# Side-chain changes in a minibinder for the ATP synthase epsilon chain

The target is the ATP synthase epsilon chain of *Clostridium kluyveri*.

Target sequence: MAEVLKLTILTPDREFYKGEVLEVITDSIQGNITILPGHMPLITTLKSTDTRIVEKSGKELKAFTSNGILEIKNNELKILCDVCEWPGEIDLKRAEEAKKRAEQRLAHKDGIDVKRAQLALNRALARINLLK

Starting binder sequence: MTEEELKKLEEVVKKYKGWSEREKEMVEMFLRLLKKSPDNEEGLDQFLIFLANQVPEDEEIMELIKEMGFNPEEWLRSYYEGDYDDYEED

Folding the sequences together gives this model.
Amino acid sequence: MAEVLKLTILTPDREFYKGEVLEVITDSIQGNITILPGHMPLITTLKSTDTRIVEKSGKELKAFTSNGILEIKNNELKILCDVCEWPGEIDLKRAEEAKKRAEQRLAHKDGIDVKRAQLALNRALARINLLK
Amino acid sequence: MTEEELKKLEEVVKKYKGWSEREKEMVEMFLRLLKKSPDNEEGLDQFLIFLANQVPEDEEIMELIKEMGFNPEEWLRSYYEGDYDDYEED
Repeated sequence: MAEVLKLTILTPDREFYKGEVLEVITDSIQGNITILPGHMPLITTLKSTDTRIVEKSGKELKAFTSNGILEIKNNELKILCDVCEWPGEIDLKRAEEAKKRAEQRLAHKDGIDVKRAQLALNRALARINLLK
Repeated sequence: MTEEELKKLEEVVKKYKGWSEREKEMVEMFLRLLKKSPDNEEGLDQFLIFLANQVPEDEEIMELIKEMGFNPEEWLRSYYEGDYDDYEED
């Protein structure tokens, strides 16, 4: 009996992914996490990152997944994100420009919208890292 | 958030009848997260942003969000600003 996770990744606008997978690696607010079949029940908050998926066939996928939530129970893995993007959907030049804008805001606007600038920087870095 | 605030949030959100099946699933996931971790500020922020984006027309939900100190117009602009620049792709 082959053990698999039933993975669904949702955004408000679409079902980004659905399939049987062997492994998902992503990043929670508590640190990097790996989900395999048999994982104990968990619900937690995710950080923006490059999420790695290993499909049942052995094919490996990577996607940008924004802040979101993850729930695993009985090998049913659900990820909800504000934004999810495949590598082909990412514009590297625009992600690098977004990184520079966020860095500039953090350097010159102390105490104003620091949380927004940090979140924007993290999303830009995750997109850039995905394309490496 | 307090247990009473979470109970009210759940009641108000479930009164709305216009959820799509996907939206309903997402609402239930947010509620399970907050029931398990009521002090998860990031989870709450994400839920409030989701509500403001998906059902801005529901007055009861929007009033509750404002009572919780969340200004959806300011936060939505601030939260997503800068992902890709402000220039339009025509």

All structures and outcomes described here come from computational predictions evaluated at the binding interface, not from measurements.

## Helix 2 and its neighbors

The first design is Met29Ile + Asn53Ile + Glu81Asp + Asp83Glu. Met29, in binder helix 2, lies against the target's Ile69, Lys78 and Leu80, while Asn53 has no stable contact. In the binder's tail, Glu81 pairs with target Arg105 and Arg116, and Asp83 with Arg123 and Arg127. The combination is computed to be favorable and becomes the template, the best design so far, on which further changes are made. Ile29 retains target Lys78 and Leu80, Ile53 stays free, Glu83 keeps its position's salt bridges, and Asp81 now pairs with target Arg101. Binder Met26 and Trp75 also gain packing. Either packing or charge pairing could underlie the gain.

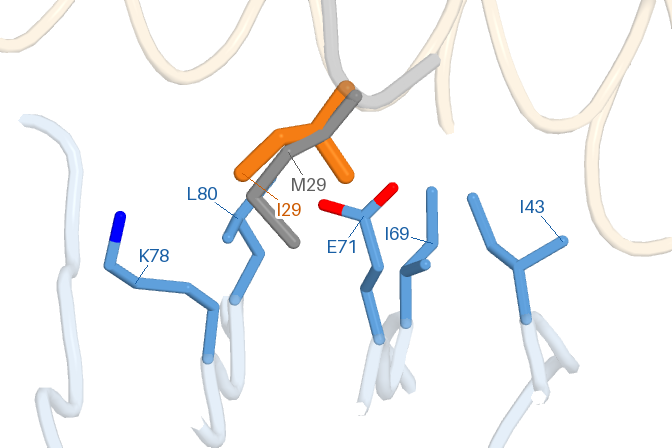
Met29Ile near target Ile69, Lys78 and Leu80, with the old side chain gray, the new one orange and target residues blue. Dashes in these pictures mark polar contacts in a single prediction; some don't hold up in repeat predictions, and the text doesn't count them.

Next comes Arg22Lys + Met26Lys + Glu42Asn + Gln54Glu. Binder Arg22 hydrogen-bonds to the target backbone from Thr11 to Asp13, and Met26 covers target Leu10, Thr11, Pro12 and Leu80. In helix 3, Glu42 grazes target Ile29 and Thr45, and Gln54 rests on target Pro12. This design is computed to be strongly unfavorable. No reliable pose emerges, so explanations are tentative, but lysine cannot reproduce arginine's spread of hydrogen bonds, and at position 26 it would bring charge into a largely nonpolar patch.

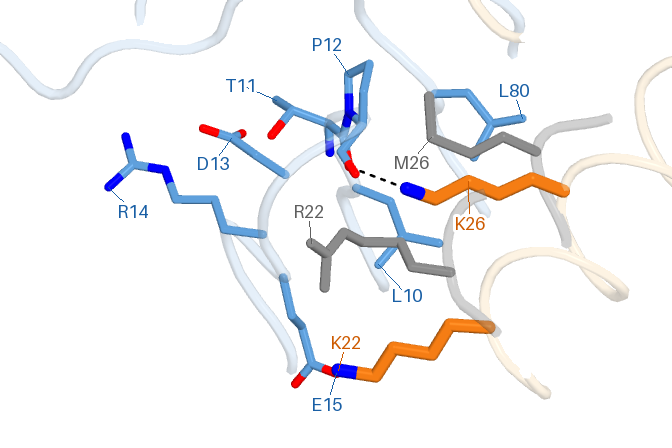
Met26Lys and Arg22Lys beside target Leu10 through Glu15 and Leu80.

Phe30Leu + Arg32Tyr replaces a ring lying on target Ile69 and Leu80 and an arginine paired with target Glu71. The pair is computed to be highly unfavorable, and the binder again cannot be placed with confidence. A smaller hydrophobic side chain, the loss of a charge, or both may be responsible.

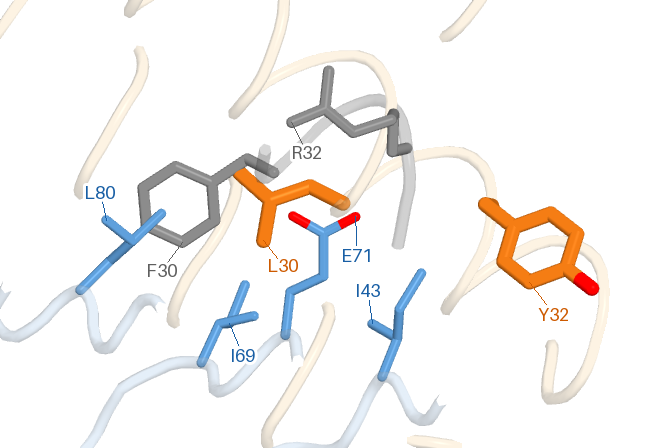
Phe30Leu and Arg32Tyr with target Ile69, Glu71 and Leu80.

In Lys36Phe + Tyr84Gln, the original lysine leans on target Ile43, and the tyrosine only brushes target Asp82 and Val83. The result is computed to be unfavorable. Phe36 still meets Ile43 and Gln84 finds no partner, but the pose moves, separating binder Trp75 from target Leu119 and binder Asp81 from target Arg101. These distant losses may matter more than the local exchanges.

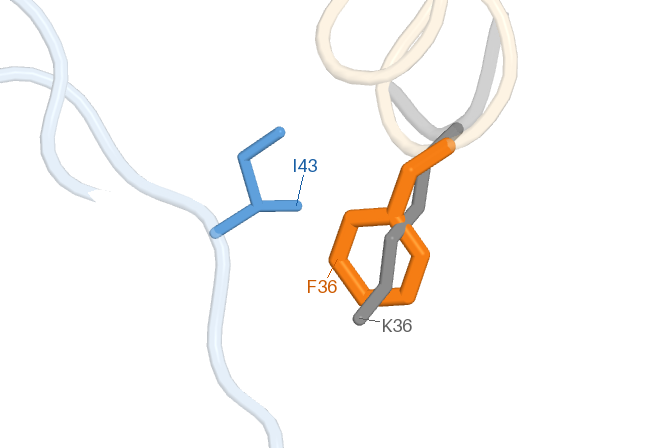
Lys36Phe next to target Ile43.

Gly43Leu + Ser78Thr alters a helix 3 glycine that scarcely reaches target Thr45 and a helix 5 serine that touches target Arg116 and hydrogen-bonds to Arg105 through its backbone. This design too is computed to be unfavorable. Leu43 reaches target Ile69, but Thr78 only skims Arg116, and in the shifted pose binder Arg22 loses its bonds to target Thr11 and Pro12. The added bulk may push the binder out of register.

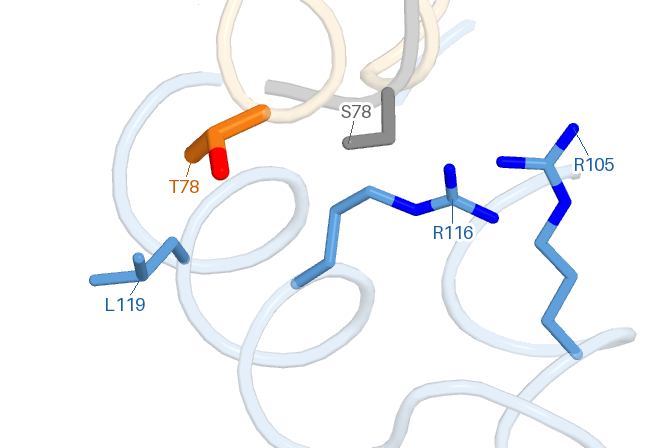
Ser78Thr near target Arg105, Arg116 and Leu119.

## Charged and nonpolar contacts along the target's strands

Glu25Lys + Glu83Lys reverses two binder charges. Glu25 touches target Leu10 and pairs with Lys78, while Glu83 pairs with target Arg123 and Arg127. The reversal is computed to be very unfavorable. Lys25 has no lasting contact, Lys83 merely rests on target Val83, and binder Asp81 loses target Arg101. Lysines are probably repelled by the basic residues that the glutamates complemented.

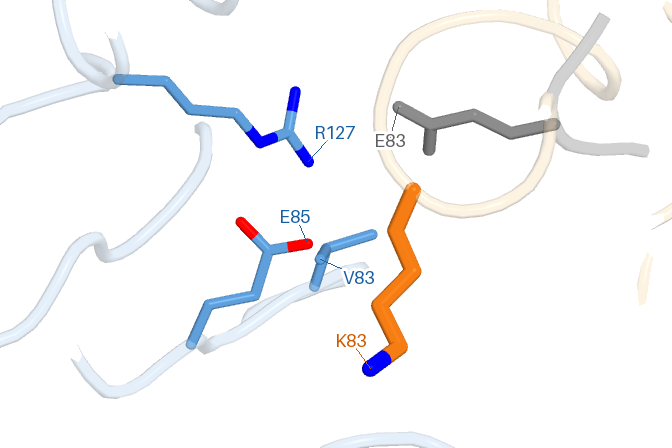
Glu83Lys near target Val83, Glu85 and Arg127, with the old binder laid onto the new pose.

Glu25Tyr + Ile29Arg + Gln46Tyr revisits binder Glu25 and its link to target Lys78. It also replaces Ile29, on target Lys78 and Leu80, and Gln46, which touches target Asn67 and bonds to the Gly68 backbone. The set is computed to be about neutral, and the template stays. Tyr25 covers target Leu10 and Leu80, Arg29 pairs with Glu71 while still touching Leu80, and Tyr46 lies on Thr45 and Asn67. These contacts seem to offset the losses, so the salt bridge at position 25 appears replaceable.

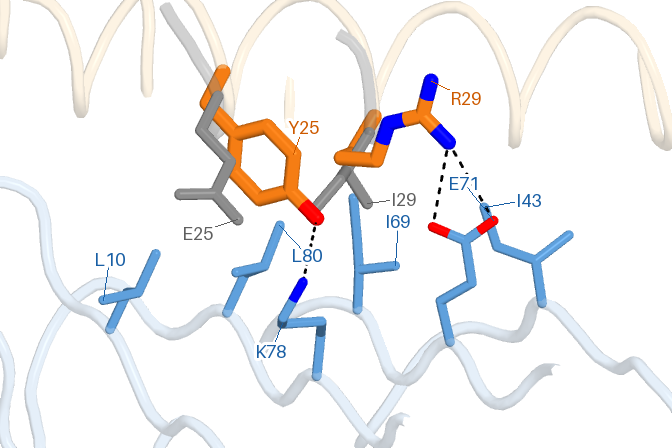
Ile29Arg and Glu25Tyr among target Leu10, Glu71, Lys78 and Leu80.

Ile29Val + Phe30Leu + Asn40Val shrinks two binder residues lying on target Leu80, which also touch Lys78 and Ile69 respectively, and replaces a loop asparagine at the fringe of target Thr45. The outcome is computed to be strongly unfavorable. Val29 keeps only Leu80, Leu30 keeps only Ile69, and Val40 remains marginal. The pose shifts, bringing binder Arg32 near the like charges of target Lys73 and Lys78. Underfilled packing is a plausible cause, although Phe30Leu is never tested alone.

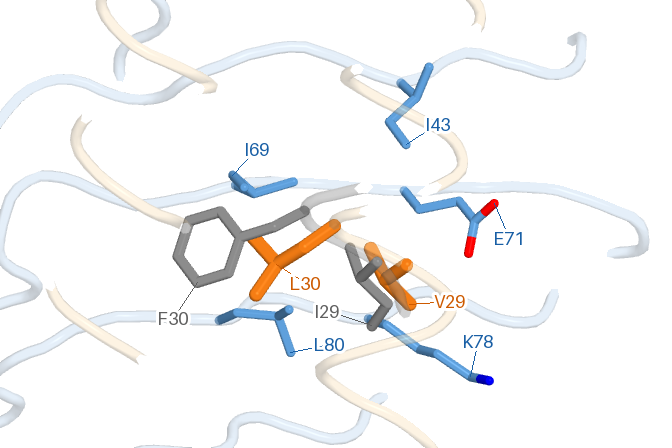
Ile29Val and Phe30Leu facing target Ile69, Lys78 and Leu80.

## The binder's tail and the target's basic helices

In Tyr80Phe + Asp85Glu + Glu89Lys, only Tyr80 starts with steady contacts, lying against target Asp82 and Arg123 and hydrogen-bonding to the former. The design is computed to be favorable, and all three changes enter the template. Phe80 preserves the packing without the hydroxyl, while Glu85 and Lys89 stay free. Elsewhere, binder Gln54 bonds to the backbone of target Pro12, Glu42 settles on target Thr45, and Trp75 meets target Lys115. The hydroxyl seems dispensable, and the benefit may be indirect.

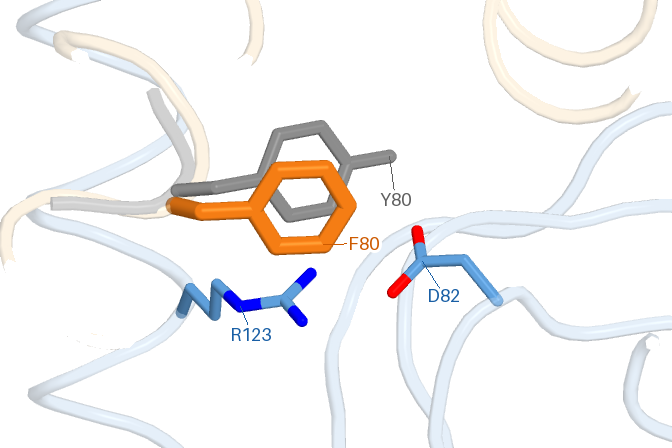
Tyr80Phe against target Asp82 and Arg123.

Glu41Ile + Asp81Asn + Lys89Met changes two binder residues without stable partners, together with Asp81, which now pairs with target Arg101 and Arg105. It is computed to be markedly unfavorable. None of the new residues holds a contact, the pose moves, and the salt bridge from binder Asp45 to target Lys115 disappears. Asparagine has nearly the shape of aspartate, which makes the missing charge the likeliest cause.

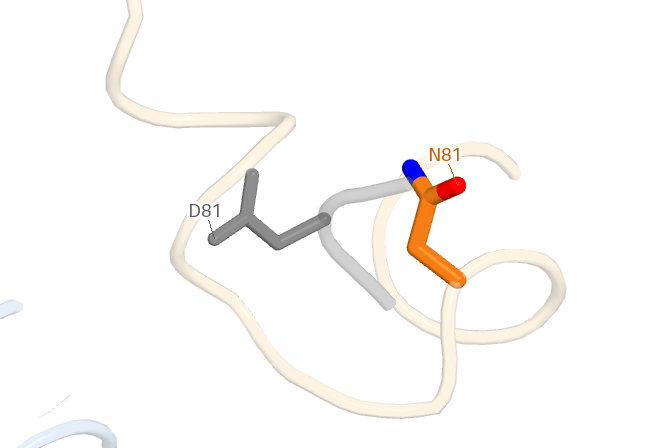
Asp81Asn with the old binder laid onto the new pose, and no target residue near enough to draw.

Leu64Val + Asp86Lys combines a helix 4 position lacking steady target contact with a tail aspartate that touches target Arg94. The pair is computed to be favorable and is carried forward as the template. Neither new residue engages the target, but binder Glu88 now pairs with Arg94 and Ile53 reaches target Pro12. A rearranged tail may help, though the changed residues' own contacts do not explain the gain.

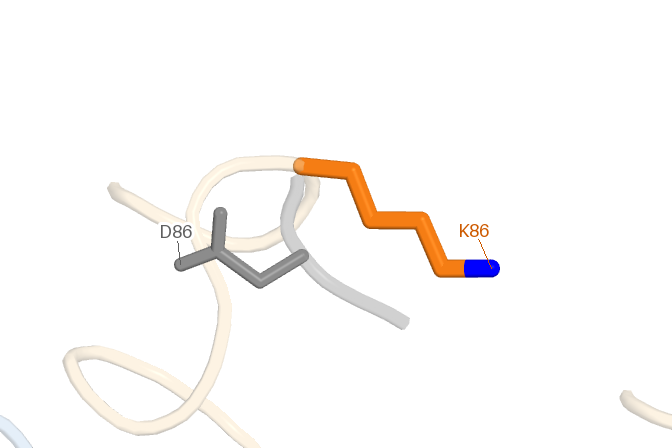
Asp86Lys, shown by overlaying the old binder on the new pose, with no target residue within drawing range.

## The Pro12 patch and helix 5

Met26Gly + Gln54Val removes the methionine spanning target Leu10, Thr11, Pro12 and Leu80, along with the glutamine bonded to the Pro12 backbone. These changes are computed to be unfavorable. Gly26 hardly reaches Leu80, and Val54 touches Pro12 without the hydrogen bond. Glycine probably leaves a gap and may also loosen the helix.

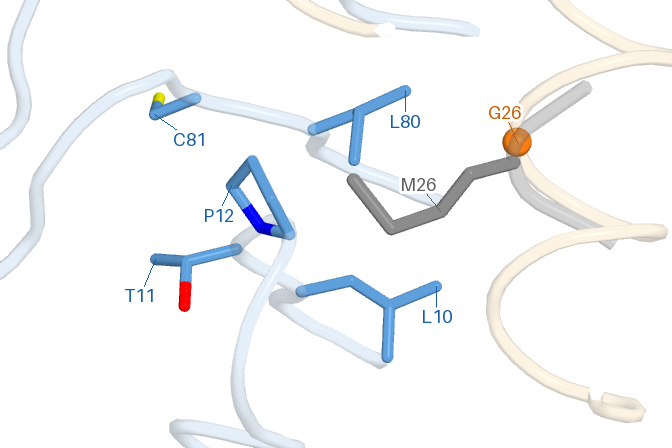
Met26Gly opposite target Leu10, Thr11, Pro12 and Leu80.

Lys36Pro + Glu42Leu + Phe50Tyr + Tyr79Leu is more dispersed. The first three original residues rest on target Ile43, Thr45 and Pro12 respectively, while Tyr79 touches target Leu119 and hydrogen-bonds to Asp82 and Arg123. Together the changes are computed to be highly unfavorable. Leu42 and Tyr50 keep their partners, and Leu42 adds Leu119, but Pro36 loses contact and Leu79 retains only Arg123. Proline may distort helix 2, and leucine cannot supply tyrosine's side-chain hydrogen bonds.

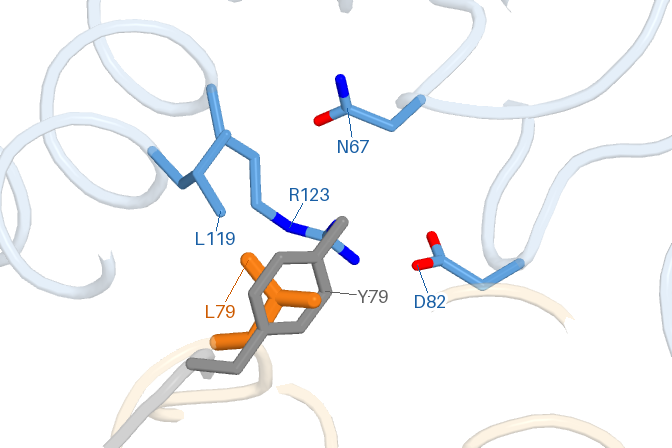
Tyr79Leu near target Asp82, Leu119 and Arg123.

Ser78Asp + Tyr84Asn replaces the serine that bonds to target Arg105 and touches Arg116, plus a tyrosine loosely approaching target Val83, Glu85, Arg94 and Arg127. The effect is computed to be essentially neutral, leaving the template in place. Asp78 pairs with Arg116, but binder Glu74 loses that same partner, so one salt bridge apparently just replaces another. Asn84 remains peripheral.

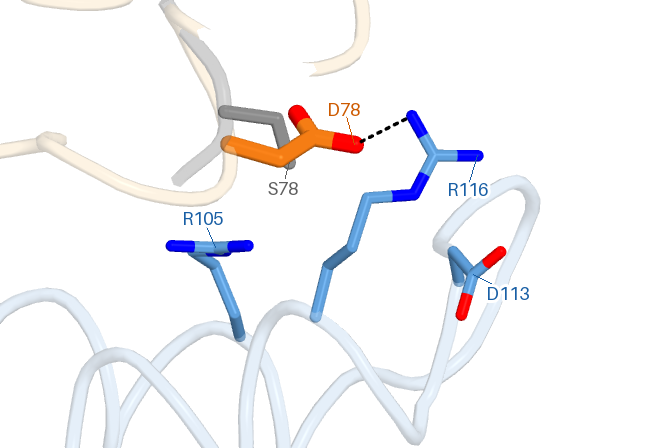
Ser78Asp with target Arg105, Asp113 and Arg116.

Met26Tyr + Leu33Ile + Asp81Glu + Glu85Asp returns to the methionine over target Leu10 to Pro12 and Leu80. Binder Leu33 lies on target Ile43 and Ile69, Asp81 pairs with target Arg101 and Arg105, and Glu85 grazes target Arg94. This combination is computed to be very unfavorable. Tyr26 adds target Cys81 and Ile33 adds Glu71, while Glu81 keeps Arg105 and Asp85 takes over Arg101. However, the pose shifts and binder Arg22 loses its bonds to target Thr11 and Pro12, suggesting that the ring is too bulky for the original fit.

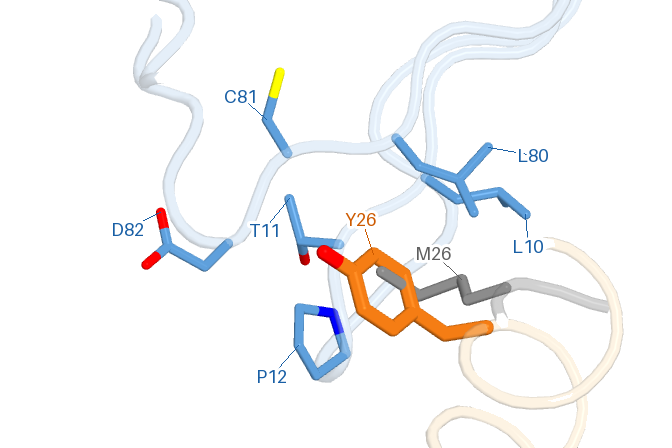
Met26Tyr beside target Leu10, Pro12, Leu80 and Cys81.

Met26Pro + Glu85Lys changes that same methionine and the glutamate near target Arg94. The design is computed to be strongly unfavorable. Pro26 keeps target Leu10 and Leu80 but gives up Thr11 and Pro12, binder Phe50 also leaves Pro12, and Lys85 has no partner. Proline likely disturbs helix 2 while covering less of the patch.

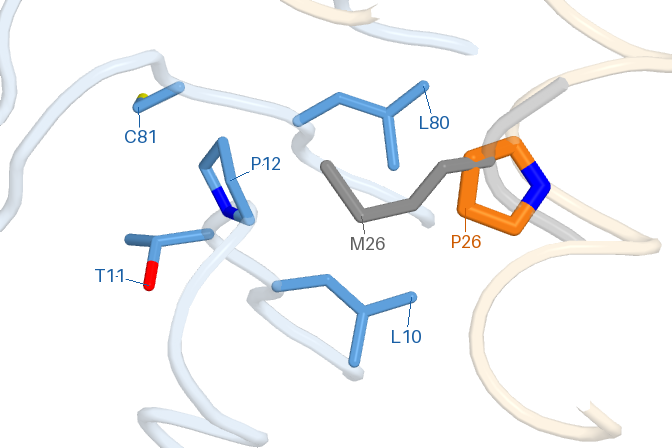
Met26Pro with target Leu10, Thr11, Pro12 and Leu80.

## What the predictions favor at this interface

The best design overall carries Met29Ile + Asn53Ile + Leu64Val + Tyr80Phe + Glu81Asp + Asp83Glu + Asp85Glu + Asp86Lys + Glu89Lys. It is computed to be far more favorable than the starting binder, with a confidently predicted interface.

Final binder sequence: MTEEELKKLEEVVKKYKGWSEREKEMVEIFLRLLKKSPDNEEGLDQFLIFLAIQVPEDEEIMEVIKEMGFNPEEWLRSYFDGEYEKYEKD

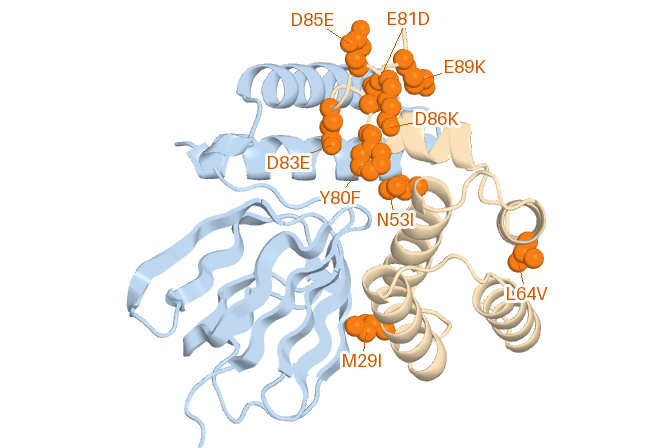
The final complex, with the target pale blue, the binder pale orange and side chains that differ from the start as orange spheres.

Because every design combines changes, preferences at single positions remain inferences. On helix 2, the predictions favor Arg22 for bonding to the target backbone at Thr11 and Pro12, and nonpolar Met26, Ile29, Phe30 and Leu33 over target Leu10, Ile43, Ile69 and Leu80. A flexible, medium-sized side chain seems best at position 26, since designs with lysine, glycine, tyrosine or proline there all fare worse. Positions 25 and 29 tolerate some exchange of packing and charge pairing. At the edges of this patch, binder Arg32 complements target Glu71, and binder Phe50, Ile53 and Gln54 surround target Pro12.

Toward the target's helices, the predictions favor aromatic residues at binder positions 79 and 80, with a hydrogen-bonding tyrosine at 79. They also favor acids facing the arginines: Asp81 for target Arg101 and Arg105, Glu83 for Arg123 and Arg127, and Glu88 for Arg94. They disfavor removing or reversing the charges at binder positions 81 and 83, placing proline in helix 2, shrinking its nonpolar core, and adding bulk that pulls Arg22 from the target backbone.